Designing a nanobody against nucleoside 2-deoxyribosyltransferase

A proline at the start of a helix marks this site on the target, nucleoside 2-deoxyribosyltransferase from Burkholderiaceae. An arginine and a histidine lie further along that helix. Every structure and binding effect described here comes from computation, not measurement.

Target sequence: MKLYLAGPMTGLSKLNLRAFHEEAARLRAMGYEIANPVEFNVDRNAGWQACMRVDIPELVKCDGVRMLGDWESSPDATLERHIAMKLGMKVEYARQMMV

Starting nanobody, the first lead: QVQLVESGGGLVQAGGSLRLSCAASGSISNIYRMGWYRQAPGKERELVAAIDWFGDTDYADSVKGRFTISRDNAKNTVYLQMNSLKPEDTAVYYCNFREVGAGGSRYDTPAYWGKGTPVTVSS

A model of the two together, with the target as the first chain:
């Protein structure tokens, strides 16, 4: 089962990038195949549209999308969720640990 | 400057209905998510309902089937229809708008909050 990770990304604190890497490592240890956009968006000068042109093909190859914490603060993540929903992909949410 | 103005709160008996409205004043463009949050005394603010720029909705489990979020993009206004109200719904309700930043940024985007409208549901 292959999942795409969606959430707030570049230009945020290092904690957001760490959240992508940590979730990818956790899910891969559980046996998931993971498309992690921080691993394949390598052009630091790319604009939003160029990044999305890289991300969308990788998203649509997955079986589902996993929405990271604070995904609501990301216009990119809202678009990716919408695509996933319209394609009938699985949509999962990483819940904030609330106790 | 952008200000969010809530209306429609008040006192209602259990089983009753209220409709909340929130409108943005000032110039705001490219809103990608609008929502309602609530906070009861001594509790954390929690999501009640949200709607994004594609029309996809999110609801707290406790309100699913009873509350409906909707919007009027021409007026930059979001609504919350609250039916079958329970005493547990008593809280201050806040609206929240999220705008894509200047230049279409992929980064942190501004969020706007209303001042809140109190809702009291009596048994």
């Amino acid at each position: 089962m292959k999942l795409y990770l969606a959430g707030p990304m570049t230009g945020l604190s290092k904690l957001n990038l760490r959240a992508f890497h940590e979730e990818a490592a956790r899910l891969r240890a559980m046996g998931y195949e993971i498309a992690n956009p921080v691993e394949f968006n390598v052009d630091r000068n790319a604009g939003w549209q160029a990044c999305m042109r890289v991300d969308i093909p990788e998203l649509v190859k997955c079986d589902g999308v996993r929405m990271l914490g604070d995904w609501e603060s990301s216009p990119d993540a809202t678009l990716e969720r919408h695509i996933a929903m319209k394609l009938g992909m699985k949509v999962e949410y990483a819940r904030q640990m609330m106790v | 400057q952008v200000q969010l103005v809530e209306s429609g709160g008040g006192l209602v008996q259990a089983g009753g209905s209220l409709r909340l409205s929130c409108a943005a004043s000032g110039s705001i463009s490219n809103i990608y998510r609008m929502g309602w949050y609530r906070q009861a005394p001594g509790k954390e603010r929690e999501l009640v309902a949200a709607i994004d720029w594609f029309g996809d909705t999110d609801y707290a489990d406790s309100v699913k089937g009873r509350f409906t979020i909707s919007r009027d993009n021409a007026k930059n206004t979001v609504y919350l229809q609250m039916n079958s109200l329970k005493p547990e719904d008593t809280a201050v309700y806040y609206c929240n708008f999220r705008e894509v930043g200047a230049g279409g940024s992929r980064y942190d985007t501004p969020a706007y909050w209303g001042k809140g409208t109190p809702v009291t549901v009596s048994s």

Numbering is sequential along each chain, without antibody conventions. All changes are to the binder, and each design is built from and compared with the current lead.

1. True or false: T109V, in CDR3, would favor binding? Result: False; predicted binding is about the same, and the lead stays. Binder Thr109 rests against target Pro75, whereas valine only grazes Pro75 and Ser73. The similar branched shape may be enough at this stage.

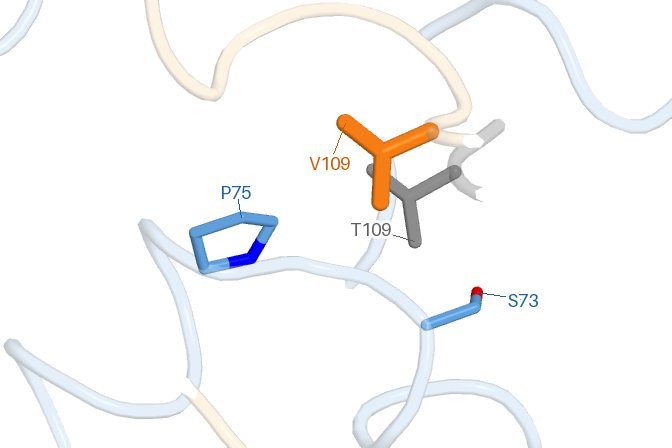
T109V beside target Ser73 and Pro75, with the old side chain gray, the new one orange and target residues blue, as in every close-up. Here and below, any dashes link polar atoms that lie close in one sampled model; a bond that most other predictions lack is treated as absent in the text.

2. How would binding shift with V100T, in CDR3? Result: It is predicted to hold steady, so Val100 stays. Both residues pack against target Pro75, suggesting that this contact tolerates a hydroxyl in place of a methyl.

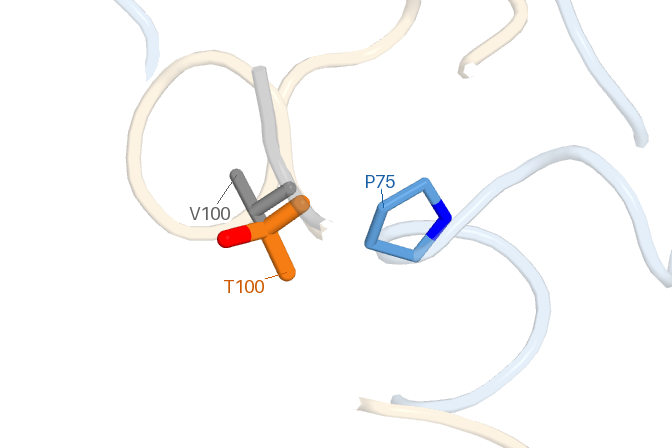
V100T beside target Pro75.

3. Does Y32V, in CDR1, favor or disfavor binding? Result: It strongly disfavors predicted binding. Binder Tyr32 lies against target Ser73, Ser74, Pro75 and Thr78 and hydrogen-bonds to the backbone of Glu72 and Ser73. Valine yields no reliable pose, perhaps because it is too short to cover this patch.

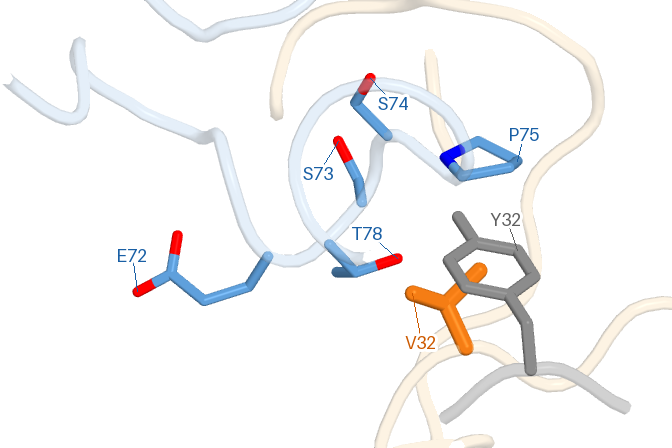
Y32V with target Glu72, Ser73, Ser74, Pro75 and Thr78.

4. What does Y32F, in CDR1, do to binding? Result: It strengthens predicted binding and becomes the current lead. Phenylalanine keeps tyrosine's packing but gives up the backbone hydrogen bonds, and binder Tyr107 loses touch with target Gly11. Nonpolar coverage seems to matter more here than the hydroxyl.

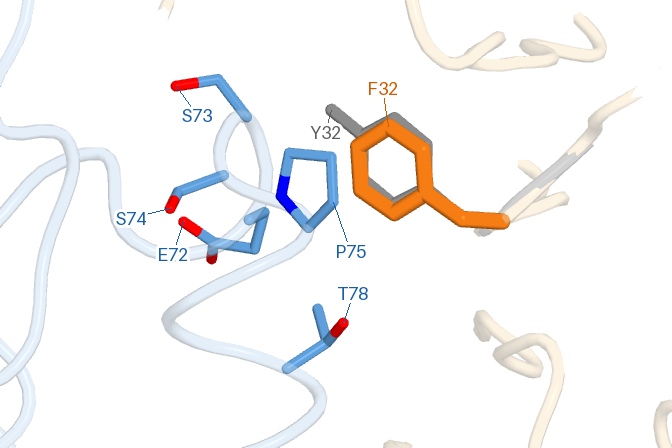
Y32F with target Glu72, Ser73, Ser74, Pro75 and Thr78.

5. If F32L/R106Y were made, in CDR1 and CDR3, would binding suffer? Result: No, it is predicted to improve, and both changes enter the lead. Leucine keeps target Ser73, Pro75 and Thr78 but leaves Ser74. Binder Arg106 touches target Met9, Trp48 and Cys51 and forms a salt bridge with Asp76; tyrosine retains only Trp48, a plausible aromatic partner.

The pose also shifts: binder Asp52 gains target Thr78, binder Tyr107 gains target Trp48, and binder Trp53 loses its hydrogen bond to Thr78. This design alone cannot divide the credit between the changes.

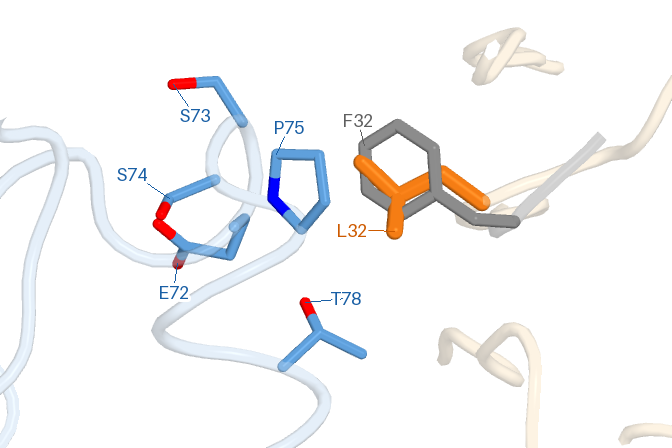
F32L with target Glu72, Ser73, Ser74, Pro75 and Thr78.

6. True or false: L32F, restoring the CDR1 phenylalanine, would favor binding? Result: False; predicted binding weakens, so Leu32 stays. Contact with target Ser74 returns, as does binder Trp53's hydrogen bond, but the contacts just gained by binder Asp52 and Tyr107 disappear. With Tyr106 present, the smaller leucine apparently lets the nanobody settle more favorably.

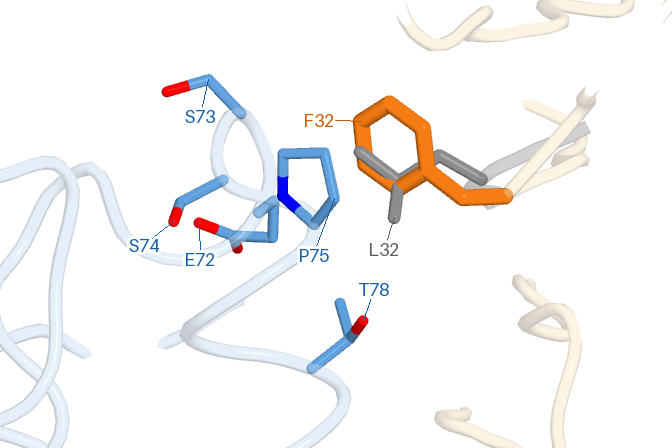
L32F with target Glu72, Ser73, Ser74, Pro75 and Thr78.

7. How would binding shift with T109S, in CDR3? Result: It is predicted to weaken. In the current lead, binder Thr109 both packs against target Pro75 and hydrogen-bonds to the Ser73 backbone. Serine merely brushes them. The branching shared by threonine and the earlier valine may help hold this position in place.

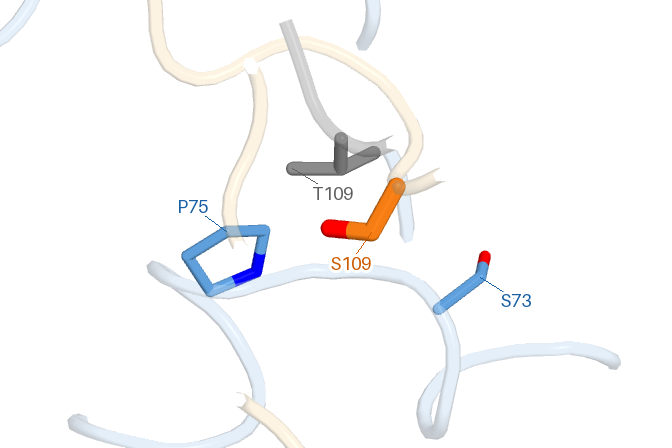
T109S beside target Ser73 and Pro75.

8. Does Y107W, in CDR3, favor or disfavor binding? Result: It markedly disfavors predicted binding. Binder Tyr107 touches target Thr10 and Trp48, while tryptophan keeps only Thr10. The larger ring may fit poorly beside Trp48.

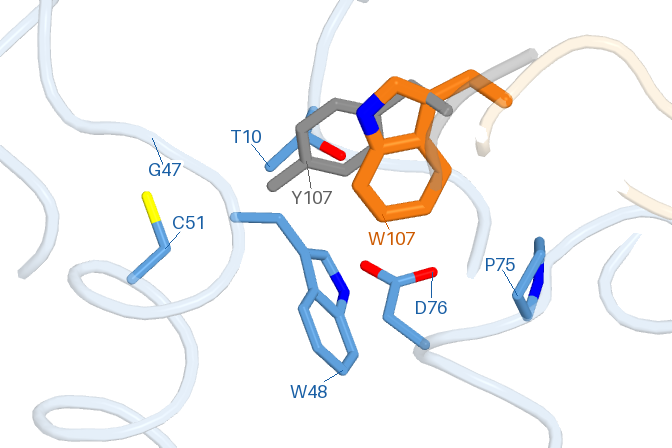
Y107W with target Thr10, Gly47, Trp48, Cys51, Pro75 and Asp76.

9. What does D58P, in CDR2, do to binding? Result: It greatly weakens predicted binding. Binder Asp58 forms a salt bridge with target Arg81, and the proline design cannot be placed with confidence. Proline removes the charge and constrains the backbone; either could be responsible.

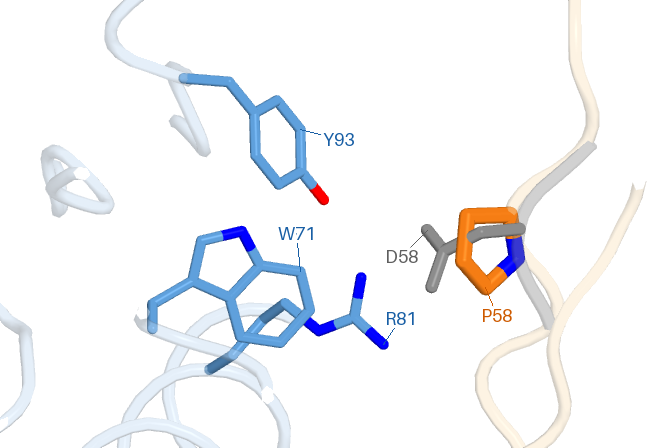
D58P laid onto the earlier design's pose, with target Trp71, Arg81 and Tyr93.

10. If D52Q were made, in CDR2, would binding suffer? Result: Yes, predicted binding suffers badly. Binder Asp52 touches target Thr78 and supplies another salt bridge to Arg81. Glutamine, longer and neutral, gives no dependable pose, consistent with Arg81 favoring a compact acid here.

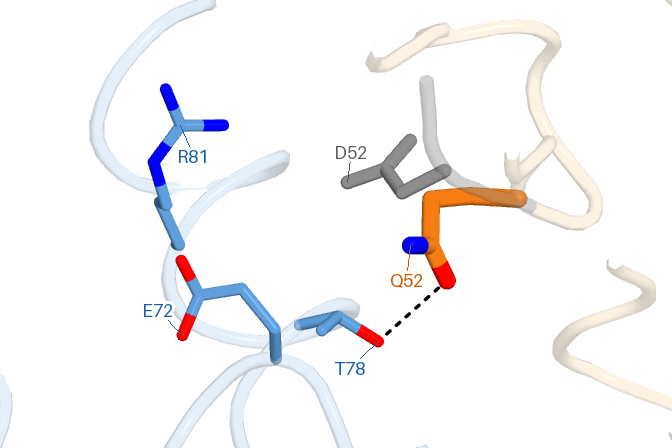
D52Q with target Glu72, Thr78 and Arg81.

11. True or false: R98Y, in CDR3, would favor binding? Result: False; predicted binding falls sharply. Binder Arg98 rests against target Ser73, and tyrosine leaves the pose uncertain. That modest contact does not explain so large an effect.

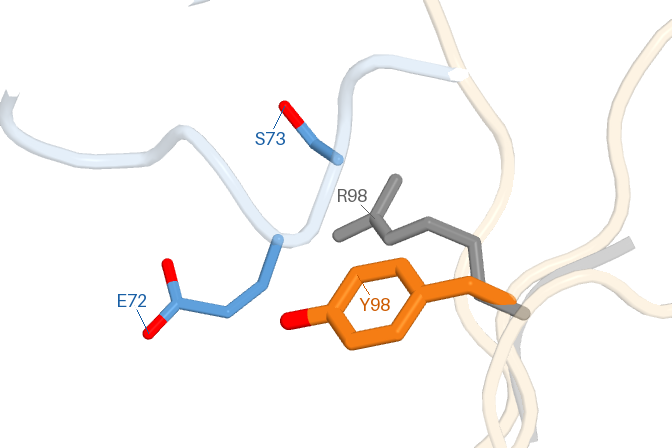
R98Y laid onto the earlier design's pose, with target Glu72 and Ser73.

12. How would binding shift with R33Y, in CDR1? Result: It is predicted to weaken greatly. Binder Arg33 packs against target Trp71 and Glu72, close to the like-charged Arg81. Tyrosine removes that potential repulsion, yet no convincing pose emerges. Arginine's flexible reach, or its charge near Glu72, may outweigh the cost.

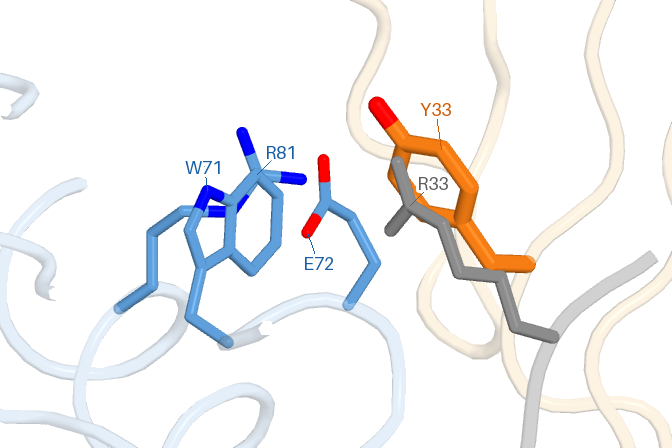
R33Y with target Trp71, Glu72 and Arg81.

13. Does L32P, in CDR1, favor or disfavor binding? Result: It heavily disfavors predicted binding. Leucine's contacts with target Ser73, Pro75 and Thr78 give way to an unresolved pose. Like valine, proline probably lacks the reach, and it may also distort the loop.

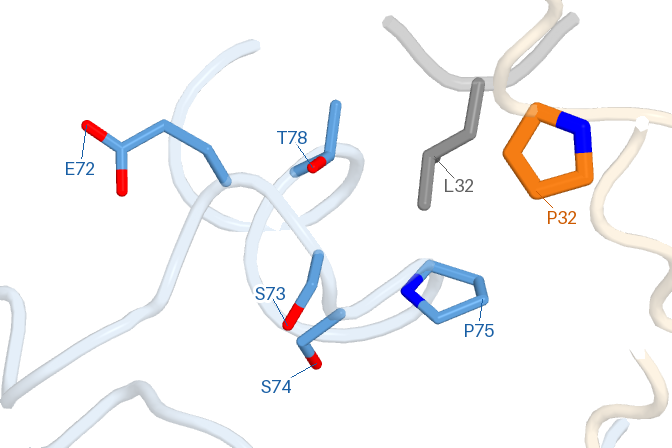
L32P with target Glu72, Ser73, Ser74, Pro75 and Thr78.

14. What does F54A, in CDR2, do to binding? Result: It weakens predicted binding severely. Binder Phe54 lies across target Thr78, Leu79 and His82, while the alanine design finds no reliable placement. A methyl group presumably leaves too much of this helix face uncovered.

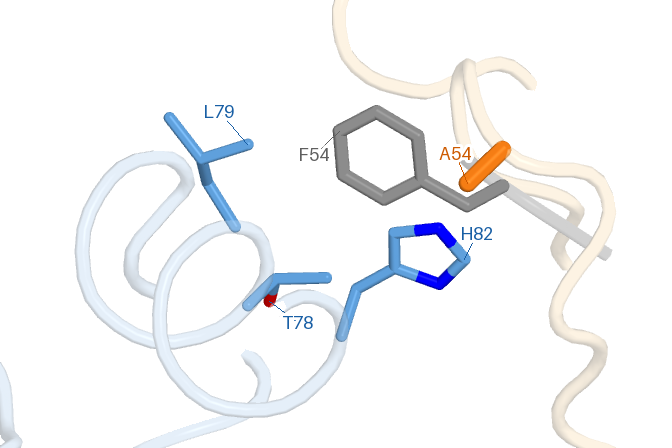
F54A with target Thr78, Leu79 and His82.

15. If T109D were made, in CDR3, would binding suffer? Result: Yes, the predicted loss is large, with no trustworthy pose. Aspartate lacks the methyl that threonine can offer target Pro75, and its charged carboxylate cannot donate a hydrogen bond to the Ser73 backbone. Both could contribute.

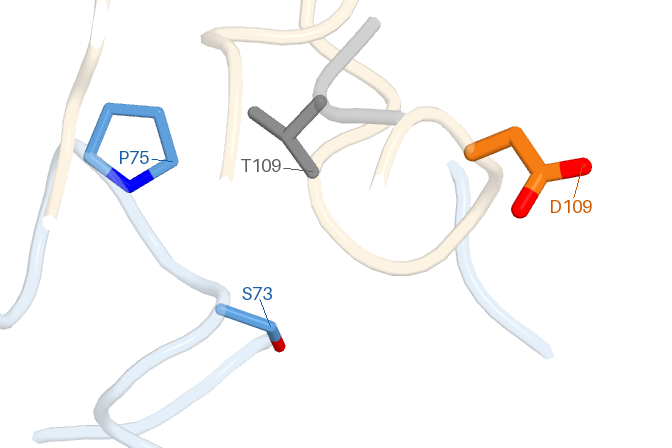
T109D laid onto the earlier design's pose, with target Ser73 and Pro75.

16. True or false: F54R, in CDR2, would favor binding? Result: False; predicted binding drops steeply, and the pose becomes uncertain. Arginine is large, but it replaces the ring against target Thr78, Leu79 and His82 with a charged chain. Taken with alanine, this suggests the patch needs nonpolar surface as well as size.

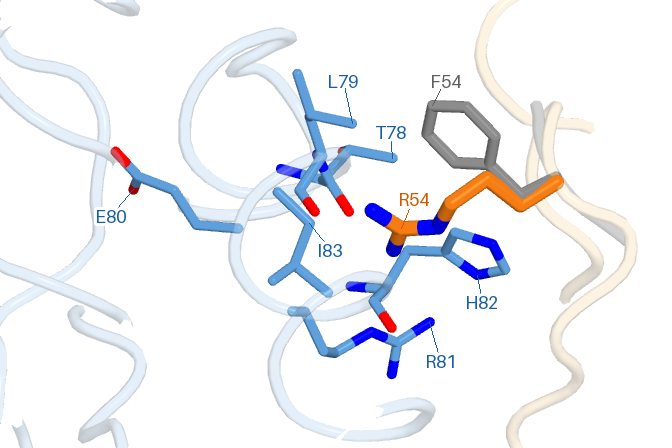
F54R laid onto the earlier design's pose, with target residues Thr78 through Ile83.

17. How would binding shift with W53M, in CDR2? Result: It is predicted to strengthen, and this design becomes the current lead. Binder Trp53 touches target Pro75 and Thr78, whereas methionine keeps only Thr78. The contacts do not explain the gain, though a slimmer, flexible side chain may ease crowding.

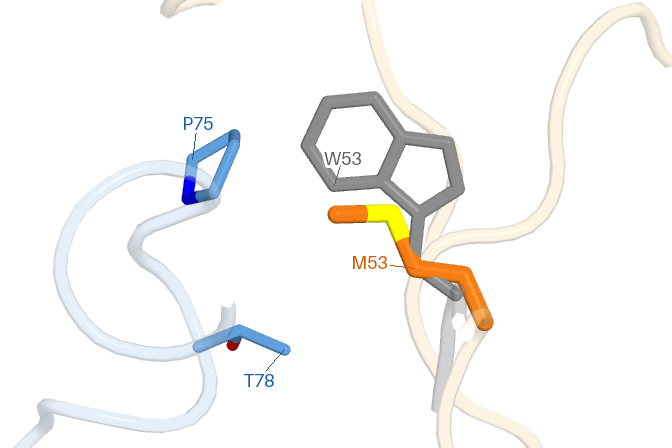
W53M beside target Pro75 and Thr78.

18. Does L32W/R98Q, in CDR1 and CDR3, favor or disfavor binding? Result: It strongly disfavors predicted binding and produces no credible pose. In the lead, both binder residues touch target Ser73, and Leu32 also meets Pro75 and Thr78. Tryptophan may be too bulky, or glutamine a poor substitute for arginine; their effects cannot be separated.

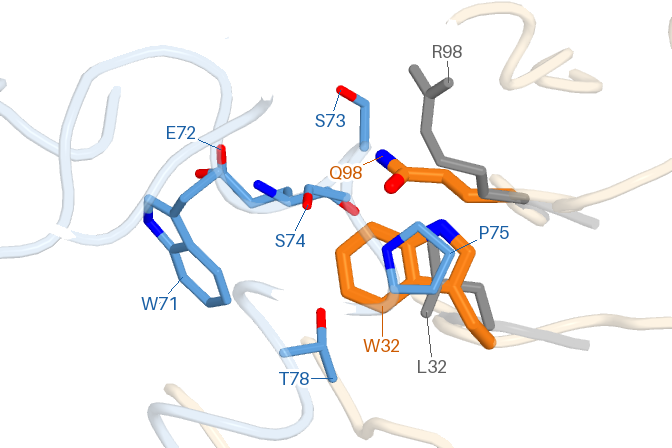
L32W/R98Q laid onto the earlier design's pose, with target Trp71, Glu72, Ser73, Ser74, Pro75 and Thr78.

19. What does F54K/Y107N, in CDR2 and CDR3, do to binding? Result: It greatly weakens predicted binding, leaving the placement in doubt. Polar side chains replace the binder's rings against target Thr78, Leu79 and His82 and against Thr10 and Trp48. Lost aromatic packing is a plausible cause, but neither change is tested alone.

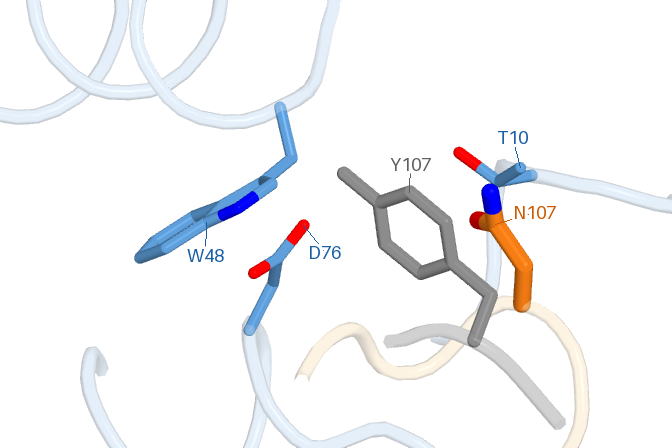
Y107N laid onto the earlier design's pose, with target Thr10, Trp48 and Asp76.

The best design overall is design 17, which carries Y32L/W53M/R106Y. Its modelled interface is confident, and its predicted binding is far better than the starting nanobody's.

Final sequence: QVQLVESGGGLVQAGGSLRLSCAASGSISNILRMGWYRQAPGKERELVAAIDMFGDTDYADSVKGRFTISRDNAKNTVYLQMNSLKPEDTAVYYCNFREVGAGGSYYDTPAYWGKGTPVTVSS

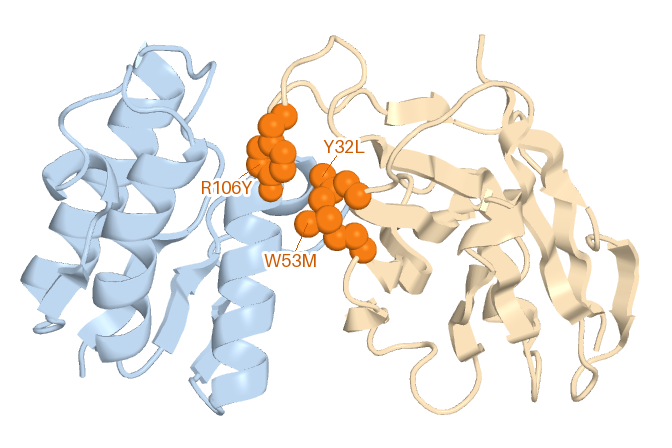
The final complex, with the target pale blue, the binder pale orange and side chains that differ from the start as orange spheres.

What does this target want from a binder? The predictions favor nonpolar cover over target Ser73, Pro75 and Thr78, with a medium-sized leucine at binder position 32 and a flexible methionine at 53. Binder Thr109 adds packing and a backbone hydrogen bond, while position 100 accepts valine or threonine. Aromatic rings suit the flanks: binder Phe54 on target Thr78, Leu79 and His82, and binder Tyr106 and Tyr107 on target Trp48.

The predictions also favor keeping binder Asp52 and Asp58 paired with target Arg81, and retaining binder Arg33 and Arg98. Other modelled contacts go untested: binder Asp56 with target His82 and Met85, and framework Tyr37 and Leu47 with target Val99 and Met97, respectively.

Changes the predictions argue against are valine or proline at binder position 32, alanine or arginine at 54, tryptophan at 107, serine or aspartate at 109, tyrosine at 33 or 98, and the loss of either acid facing target Arg81.